# Substitutions in a minibinder against a DUF4406 domain-containing protein

The target was a DUF4406 domain-containing protein from a marine sediment metagenome.

Target sequence: MNQEWNNEVNSTFSLVTPPSLFFPTSGPKIFLAGSINMGEAPDWQAEIIKYIKETWTNCDVTVYNPRRAEIFTPEMEEEQVAWEACMLQNSDFILMHLAAGGGLSPISLLELGLYMKNEKLYLSIEEDYSRKYVTSIHYALSGANIITESANDSVECMRLSWSRSKRNR

Starting binder: MTERQRLRLEHQAENNALFREVMAELRRIVREEGVSPEERRRRIDETFDRLRRIVEREYGERWDAAA

Co-folded model of the target and the binder:
């Protein structure tokens, strides 16, 4: 009787990088905040993008990835900040991932402070991130969600939250 | 190429130009003297909301229909 589990879902995956603009009216929008370290951090964004493409198969998902080829002019820095602020505002979820090997990531910590009380931010911190302990304490005091050990776990929490939201609508 | 890929490419240049106008407005807001921090935040938020509404109006319905 229920045929929905057999339907081909017309899902799409959209990857948006600066300075491109895309504001879809439906489906989840996930911003990938966190460690870039001028390209020296492990490319965890590529890994989580692959994971999202493989697991979010029944909805139109958009991923905002601020990571791009490094070496900025001052004009590009201003553009980057504005693009990130705009997409952070438009996102349904923010993945804040603090990667080992990504250095301190001071802009990521600034963004964490701006958004940690918002339920849309999900924090994952790798074990060897240099400020894990202190960052974890700050987040425990003020953060809206639990801290996870991996970007995948945070994305799973988002997926479950999105599924509940669609069911209750 | 899917219809959604074509639609996105078709509007890319227009969206980039629109974002450059947004950048100019943000610079004016940040540089204006005598504006309270609360009023500055309100103007910045309004600028982003206007951008989103323009972009959504220009192709949002076509994008959803092309699913």
């Amino acid at each position: 009787m229920n045929q929905e589990w057999n339907n081909e879902v017309n899902s799409t995956f959209s990857l948006v990088t600066p300075p491109s603009l895309f504001f879809p009216t439906s489906g989840p929008k996930i911003f990938l905040a966190g460690s870039i370290n001028m390209g020296e951090a492990p490319d965890w964004q590529a890994e989580i993008i692959k994971y999202i493409k493989e697991t979010w198969t029944n909805c139109d998902v958009t991923v905002y990835n601020p990571r791009r080829a490094e070496i900025f002019t001052p004009e590009m820095e201003e553009e980057q900040v504005a693009w990130e602020a705009c997409m952070l505002q438009n996102s349904d979820f923010i993945l804040m991932h603090l990667a080992a090997g990504g250095g301190l990531s001071p802009i990521s910590l600034l963004e964490l402070g701006l958004y940690m009380k918002n339920e849309k931010l999900y924090l994952s911190i790798e074990e060897d991130y240099s400020r894990k302990y202190v960052t974890s304490i700050h987040y425990a005091l003020s953060g809206a969600n639990i801290i996870t050990e991996s970007a995948n776990d945070s994305v799973e929490c988002m997926r479950l939250s999105w599924s509940r939201s669609k069911r209750n609508r | 190429m899917t219809e959604r890929q074509r639609l996105r490419l078709e509007h890319q240049a227009e969206n980039n130009a629109l974002f450059r106008e947004v950048m100019a407005e943000l610079r004016r807001i940040v540089r204006e003297e005598g504006v309270s921090p609360e009023e500055r935040r309100r103007r910045i938020d309004e600028t982003f909301d206007r951008l989103r509404r323009i972009v959504e109006r220009e192709y949002g319905e076509r994008w959803d229909a092309a699913a």

Every structure and outcome here reflects a computed view of the interface, and none was measured in a lab.

## Q12S

Q12S was predicted to make the binder inferior to the starting design, which served as the first reference. In helix 1, binder Q12 had only grazed target S20, yet the serine mutant could not be placed reliably on the target. So faint a contact did not explain the result.

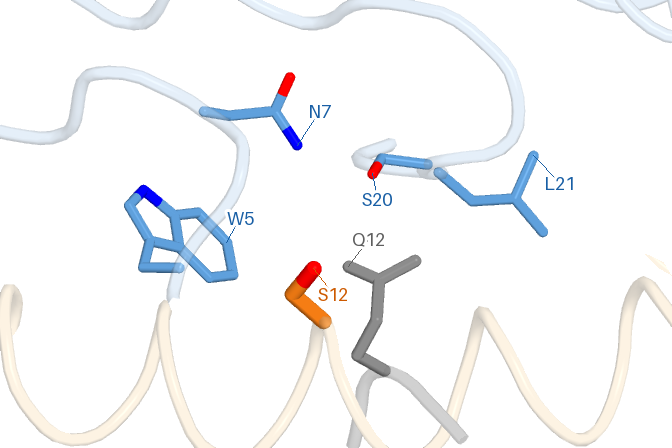
Q12S, with the old side chain in gray, the new one in orange, and target W5, N7, S20 and L21 in blue. The close-ups each come from a single predicted structure, whose polar contacts are dashed; the text follows the consensus of the predictions, so the two can differ.

## F48Q

The F48Q mutant showed a loss in predicted affinity. Binder F48, in helix 2, had rested against target A85, C86 and Q89, and with glutamine no dependable binding arrangement emerged. A flexible polar amide was probably a poor replacement for a ring covering this partly nonpolar patch.

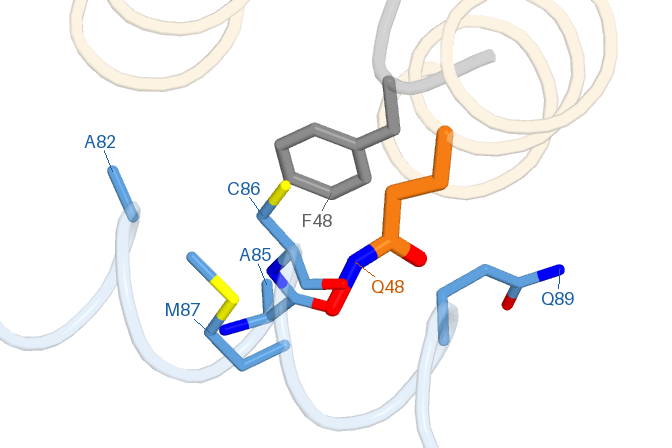
F48Q beside target A82, A85, C86, M87 and Q89.

## R8F

Next came R8F, and predicted affinity improved. Binder R8, in helix 1, had hydrogen-bonded to the backbone of target L15, whereas phenylalanine settled against target N7, V9 and F22. Covering these loop residues with a ring was plausibly worth more than the hydrogen bond.

Elsewhere, binder R4 gained a hydrogen bond to the target's S11 backbone and binder E56 reached target F23, while binder N15 and M23 lost touch with target L21 and A82, respectively. This mutant became the reference.

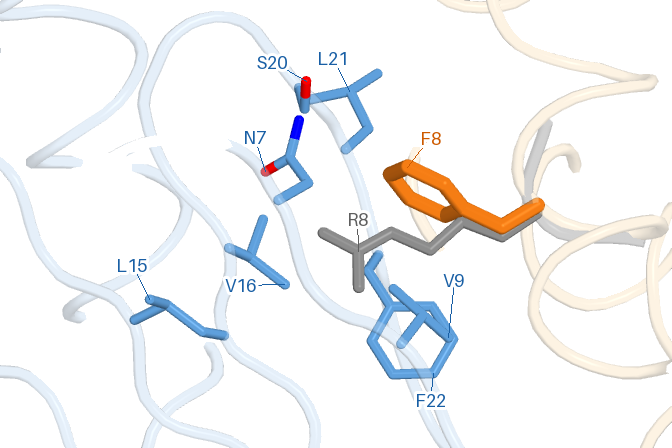
R8F among target residues including N7, V9, L15 and F22.

## E56Q

With E56Q in place, the binder was predicted to outbind the reference. Binder E56, in helix 2, had lain against target F23 and T25. Glutamine kept those contacts and added a hydrogen bond to the F23 backbone. An amide can donate to a backbone carbonyl where a carboxylate cannot, which likely explained the gain. E56Q was carried forward with R8F.

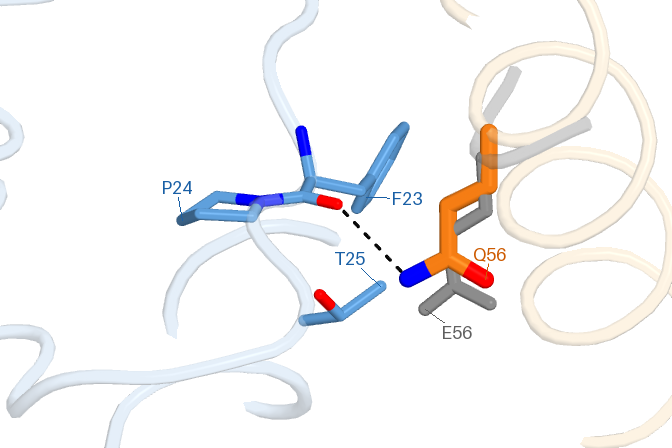
E56Q next to target F23, P24 and T25.

## F19W

F19W left the binder holding the target more tightly, according to the prediction. Like the phenylalanine before it, this helix 1 tryptophan sat against target L21, E79, A82 and W83, but it also hydrogen-bonded to E79. The indole seemed to suit the site by offering an NH donor along with a broad aromatic face.

A hydrogen bond from binder D64 to target T25, seen at the start, reappeared, and one from binder T2 to the target's V9 backbone dropped out. The reference became R8F+E56Q+F19W.

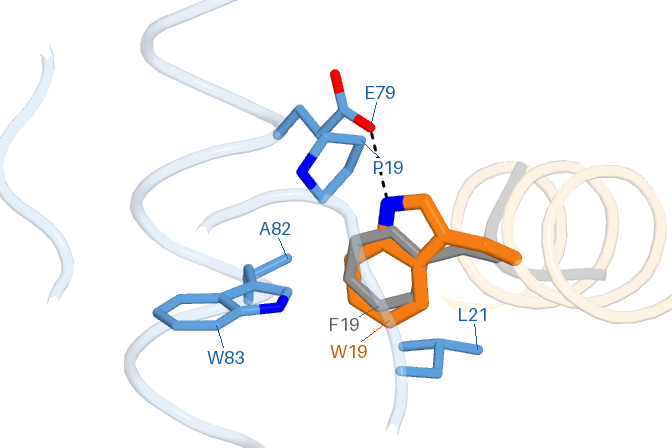
F19W with target P19, L21, E79, A82 and W83.

## F8L

In modelled binding, F8L made the binder inferior to the reference. Where binder F8 had spanned target N7, V9 and F22, leucine merely brushed F22. Binder Y59 also came away from target F22, although binder N15 picked up target S20. Being hydrophobic was apparently not enough without the reach of the ring.

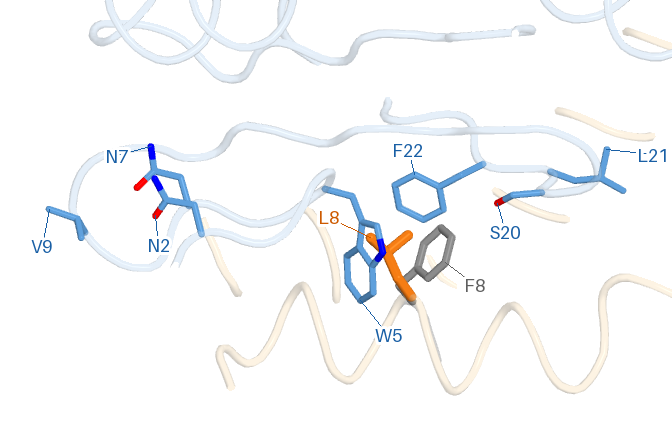
F8L near target N7, V9 and F22.

## F8M

The F8M mutant came out with a loss in computed affinity. Methionine kept the contact with target F22 but gave up N7 and V9, and binder W19 no longer rested on target E79. A long, narrow side chain presumably could not cover as much as a flat ring.

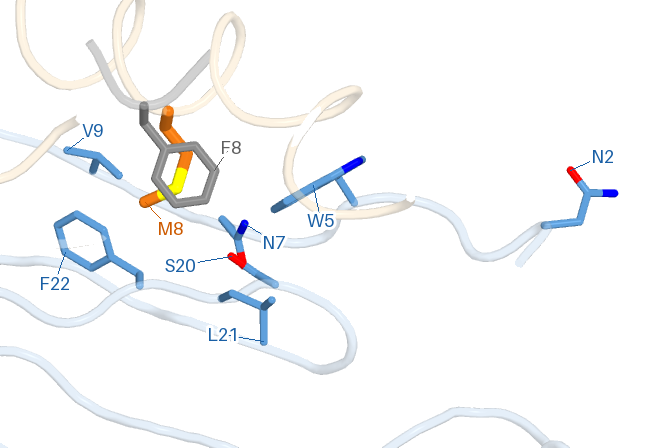
F8M with target residues including N7, V9 and F22.

## R4V

R4V was tried, and predicted affinity worsened. Binder R4, in helix 1, had formed a salt bridge with target D60 while lying against target S11 and hydrogen-bonding to its backbone. Valine, short and uncharged, touched target V9 instead, and binder W63 lost its own contact with V9. A new hydrogen bond between binder D45 and target Q89 evidently did not compensate.

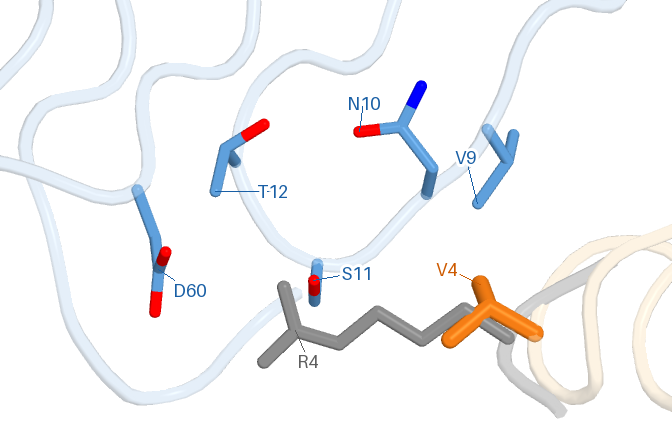
R4V beside target V9, N10, S11, T12 and D60.

## R52L

With R52L in place, the binder was predicted to underperform the reference. Binder R52, in helix 2, had leaned on target F23, and leucine did the same while also reaching target N90. With no contact lost, the cause was unclear, though a branched nonpolar group may have fitted poorly beside the polar N90.

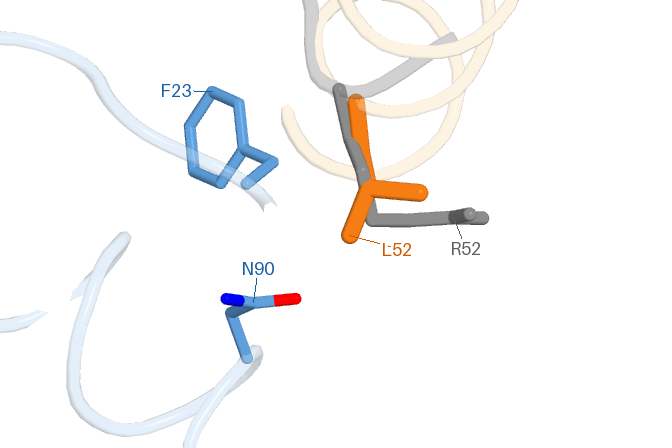
R52L with target F23 and N90.

## R27Y

R27Y was expected to leave the binder bound less tightly. Binder R27, in helix 1, had lain along target E78 and formed a salt bridge with it, whereas tyrosine found no lasting partner on the target. Removing the positive charge opposite that acidic helix residue was the likely cost.

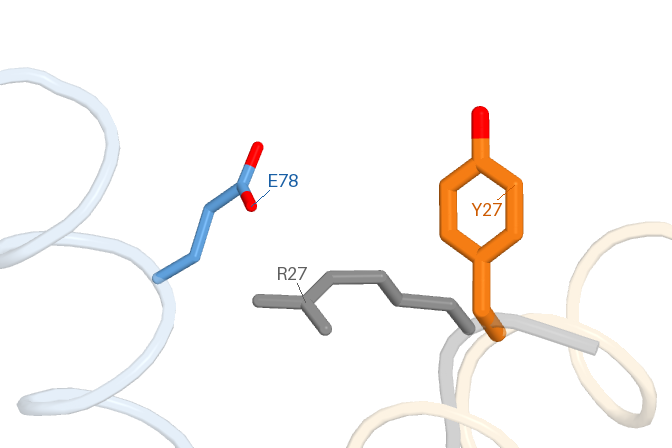
R27Y and target E78.

## R27N

R27N made the binder inferior to the reference in predicted binding. Asparagine hardly reached target E78, and binder D64 lost its hydrogen bond to target T25. Neither a large nor a small neutral residue had replaced arginine, which suggested that its charge and length mattered.

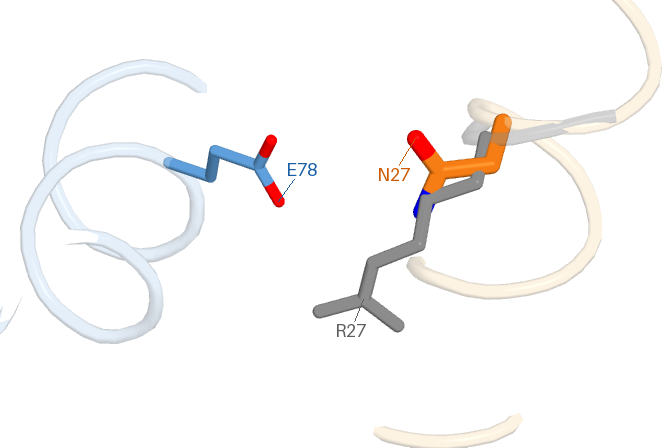
R27N shown with target E78.

## R52A

The R52A mutant showed essentially no change in predicted affinity. Alanine still touched target F23, and binder W19 added a contact with target C86. Arginine's charge and length therefore looked dispensable here, so the earlier result with leucine probably came from something leucine introduced. The reference kept R52.

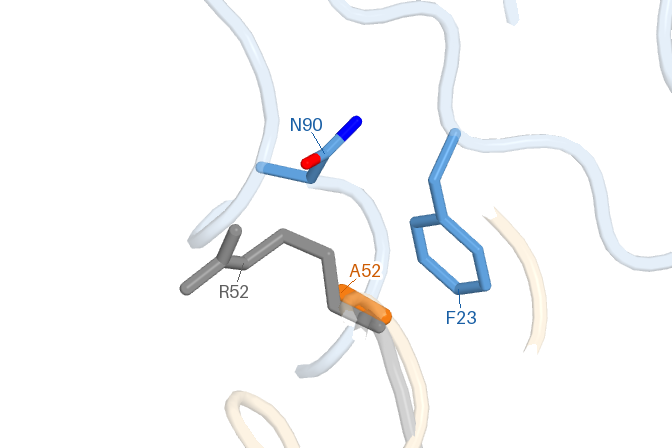
R52A beside target F23 and N90.

## R4S

R4S followed, and computed affinity worsened. Serine gave up arginine's interactions with target S11 and D60, and the binder shifted, with S4 meeting target F22. Binder F8 picked up target S20, but binder W63 left target V9 and F22, and binder D64 lost its hydrogen bond to target T25. R4 may thus have helped to position the whole binder.

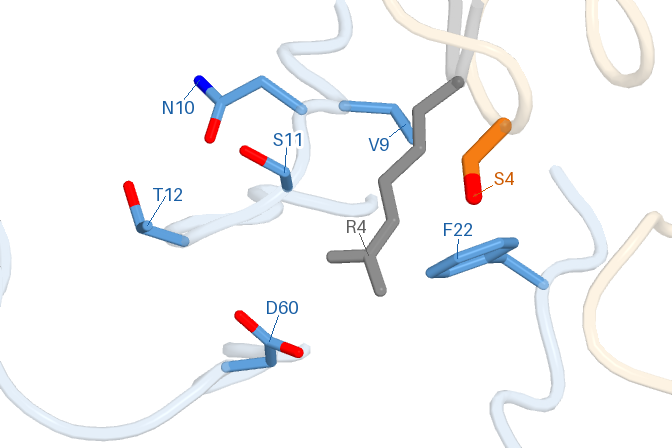
R4S among target residues including S11, F22 and D60.

## F8V

Carrying F8V, the binder fell short of the reference in the prediction. Valine touched target F22 but seemed too short to reach N7 and V9 as well. Binder R4 also lost its hydrogen bond to the target's S11 backbone, and binder W19 its packing against target E79.

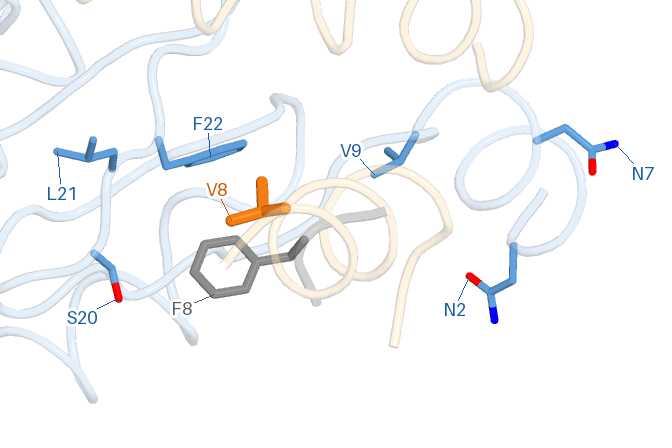
F8V near target N7, V9 and F22.

## T2I

T2I left the binder with a weaker predicted hold on the target. Binder T2, in the N-terminal loop, had only skimmed target V9, and isoleucine made no consistent contact. The cost may have been indirect: binder R4 and D64 lost their hydrogen bonds to target S11 and T25, respectively, although binder D45 gained one to target Q89.

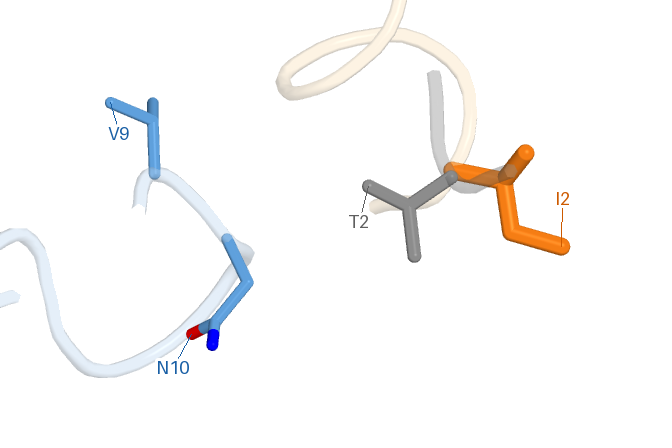
T2I next to target V9 and N10.

## R4Y

As modelled, R4Y made the binder inferior to the reference. Tyrosine lay against target N10 and S11 but reproduced neither the salt bridge to D60 nor the hydrogen bond to the S11 backbone. Binder D45 gained a hydrogen bond to target Q89, while binder D64 lost its bond to target T25. Bulk apparently could not stand in for arginine's charged group.

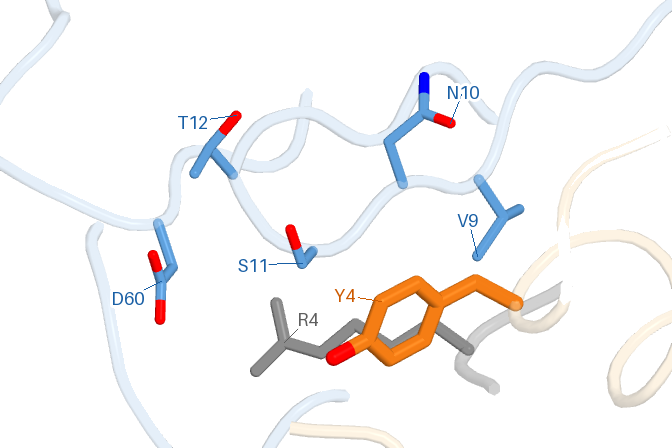
R4Y with target V9, N10, S11, T12 and D60.

## F8T

The F8T mutant registered a loss in predicted affinity. Threonine touched target W5 in place of N7, V9 and F22, and binder D45 gained a hydrogen bond to target Q89. The small polar side chain presumably left bare the patch that the ring had covered.

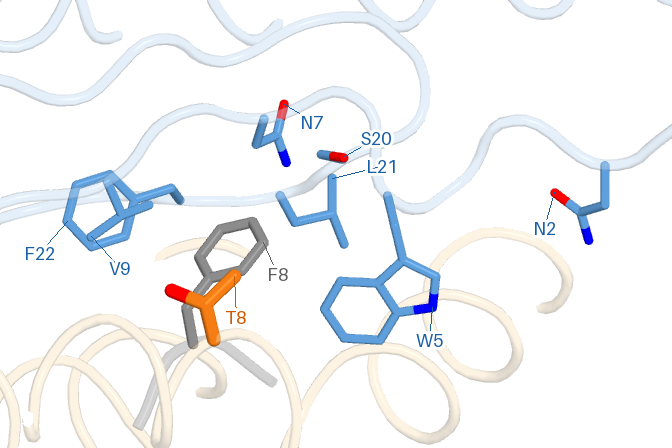
F8T among target residues including W5, N7, V9 and F22.

## The final design

The best design was R8F+E56Q+F19W. It was predicted to bind far better than the starting design, and its interface was modelled with confidence.

Final binder: MTERQRLFLEHQAENNALWREVMAELRRIVREEGVSPEERRRRIDETFDRLRRIVQREYGERWDAAA

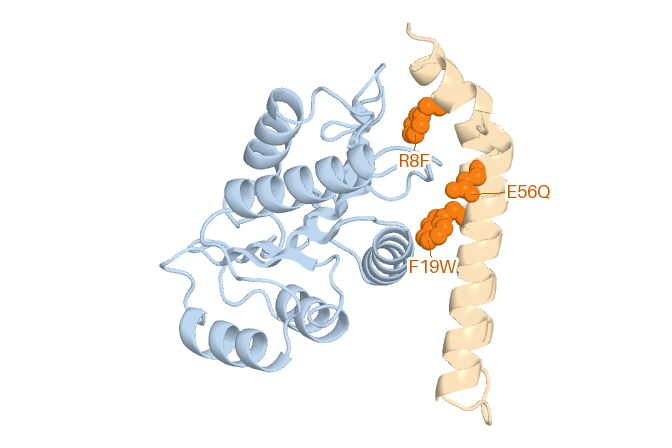
The whole final complex, with the target in pale blue, the binder in pale orange, and binder F8, W19 and Q56 as orange spheres.

## What this target wants from a binder

The predictions favored aromatic side chains at binder positions 8, 19 and 48. F8 bridged target N7, V9 and F22, which leucine, methionine, valine and threonine all failed to do. W19 covered target L21, A82 and W83 while hydrogen-bonding to E79, and F48 covered target A85, C86 and Q89.

They also favored polar groups with specific partners: binder R4 for target D60 and S11, binder R27 for target E78, and the amide of binder Q56 for the target's F23 backbone. Binder L51, V55, Y59 and W63 supplied further packing around target F22 and F23, though they were never varied.

The changes to avoid, going by the predictions, were neutral residues at binder positions 4 and 27, loss of the ring at 8 or 48, and the less easily explained Q12S and T2I. Binder position 52 accepted alanine but fared worse with leucine, so an added contact did not by itself make a better design.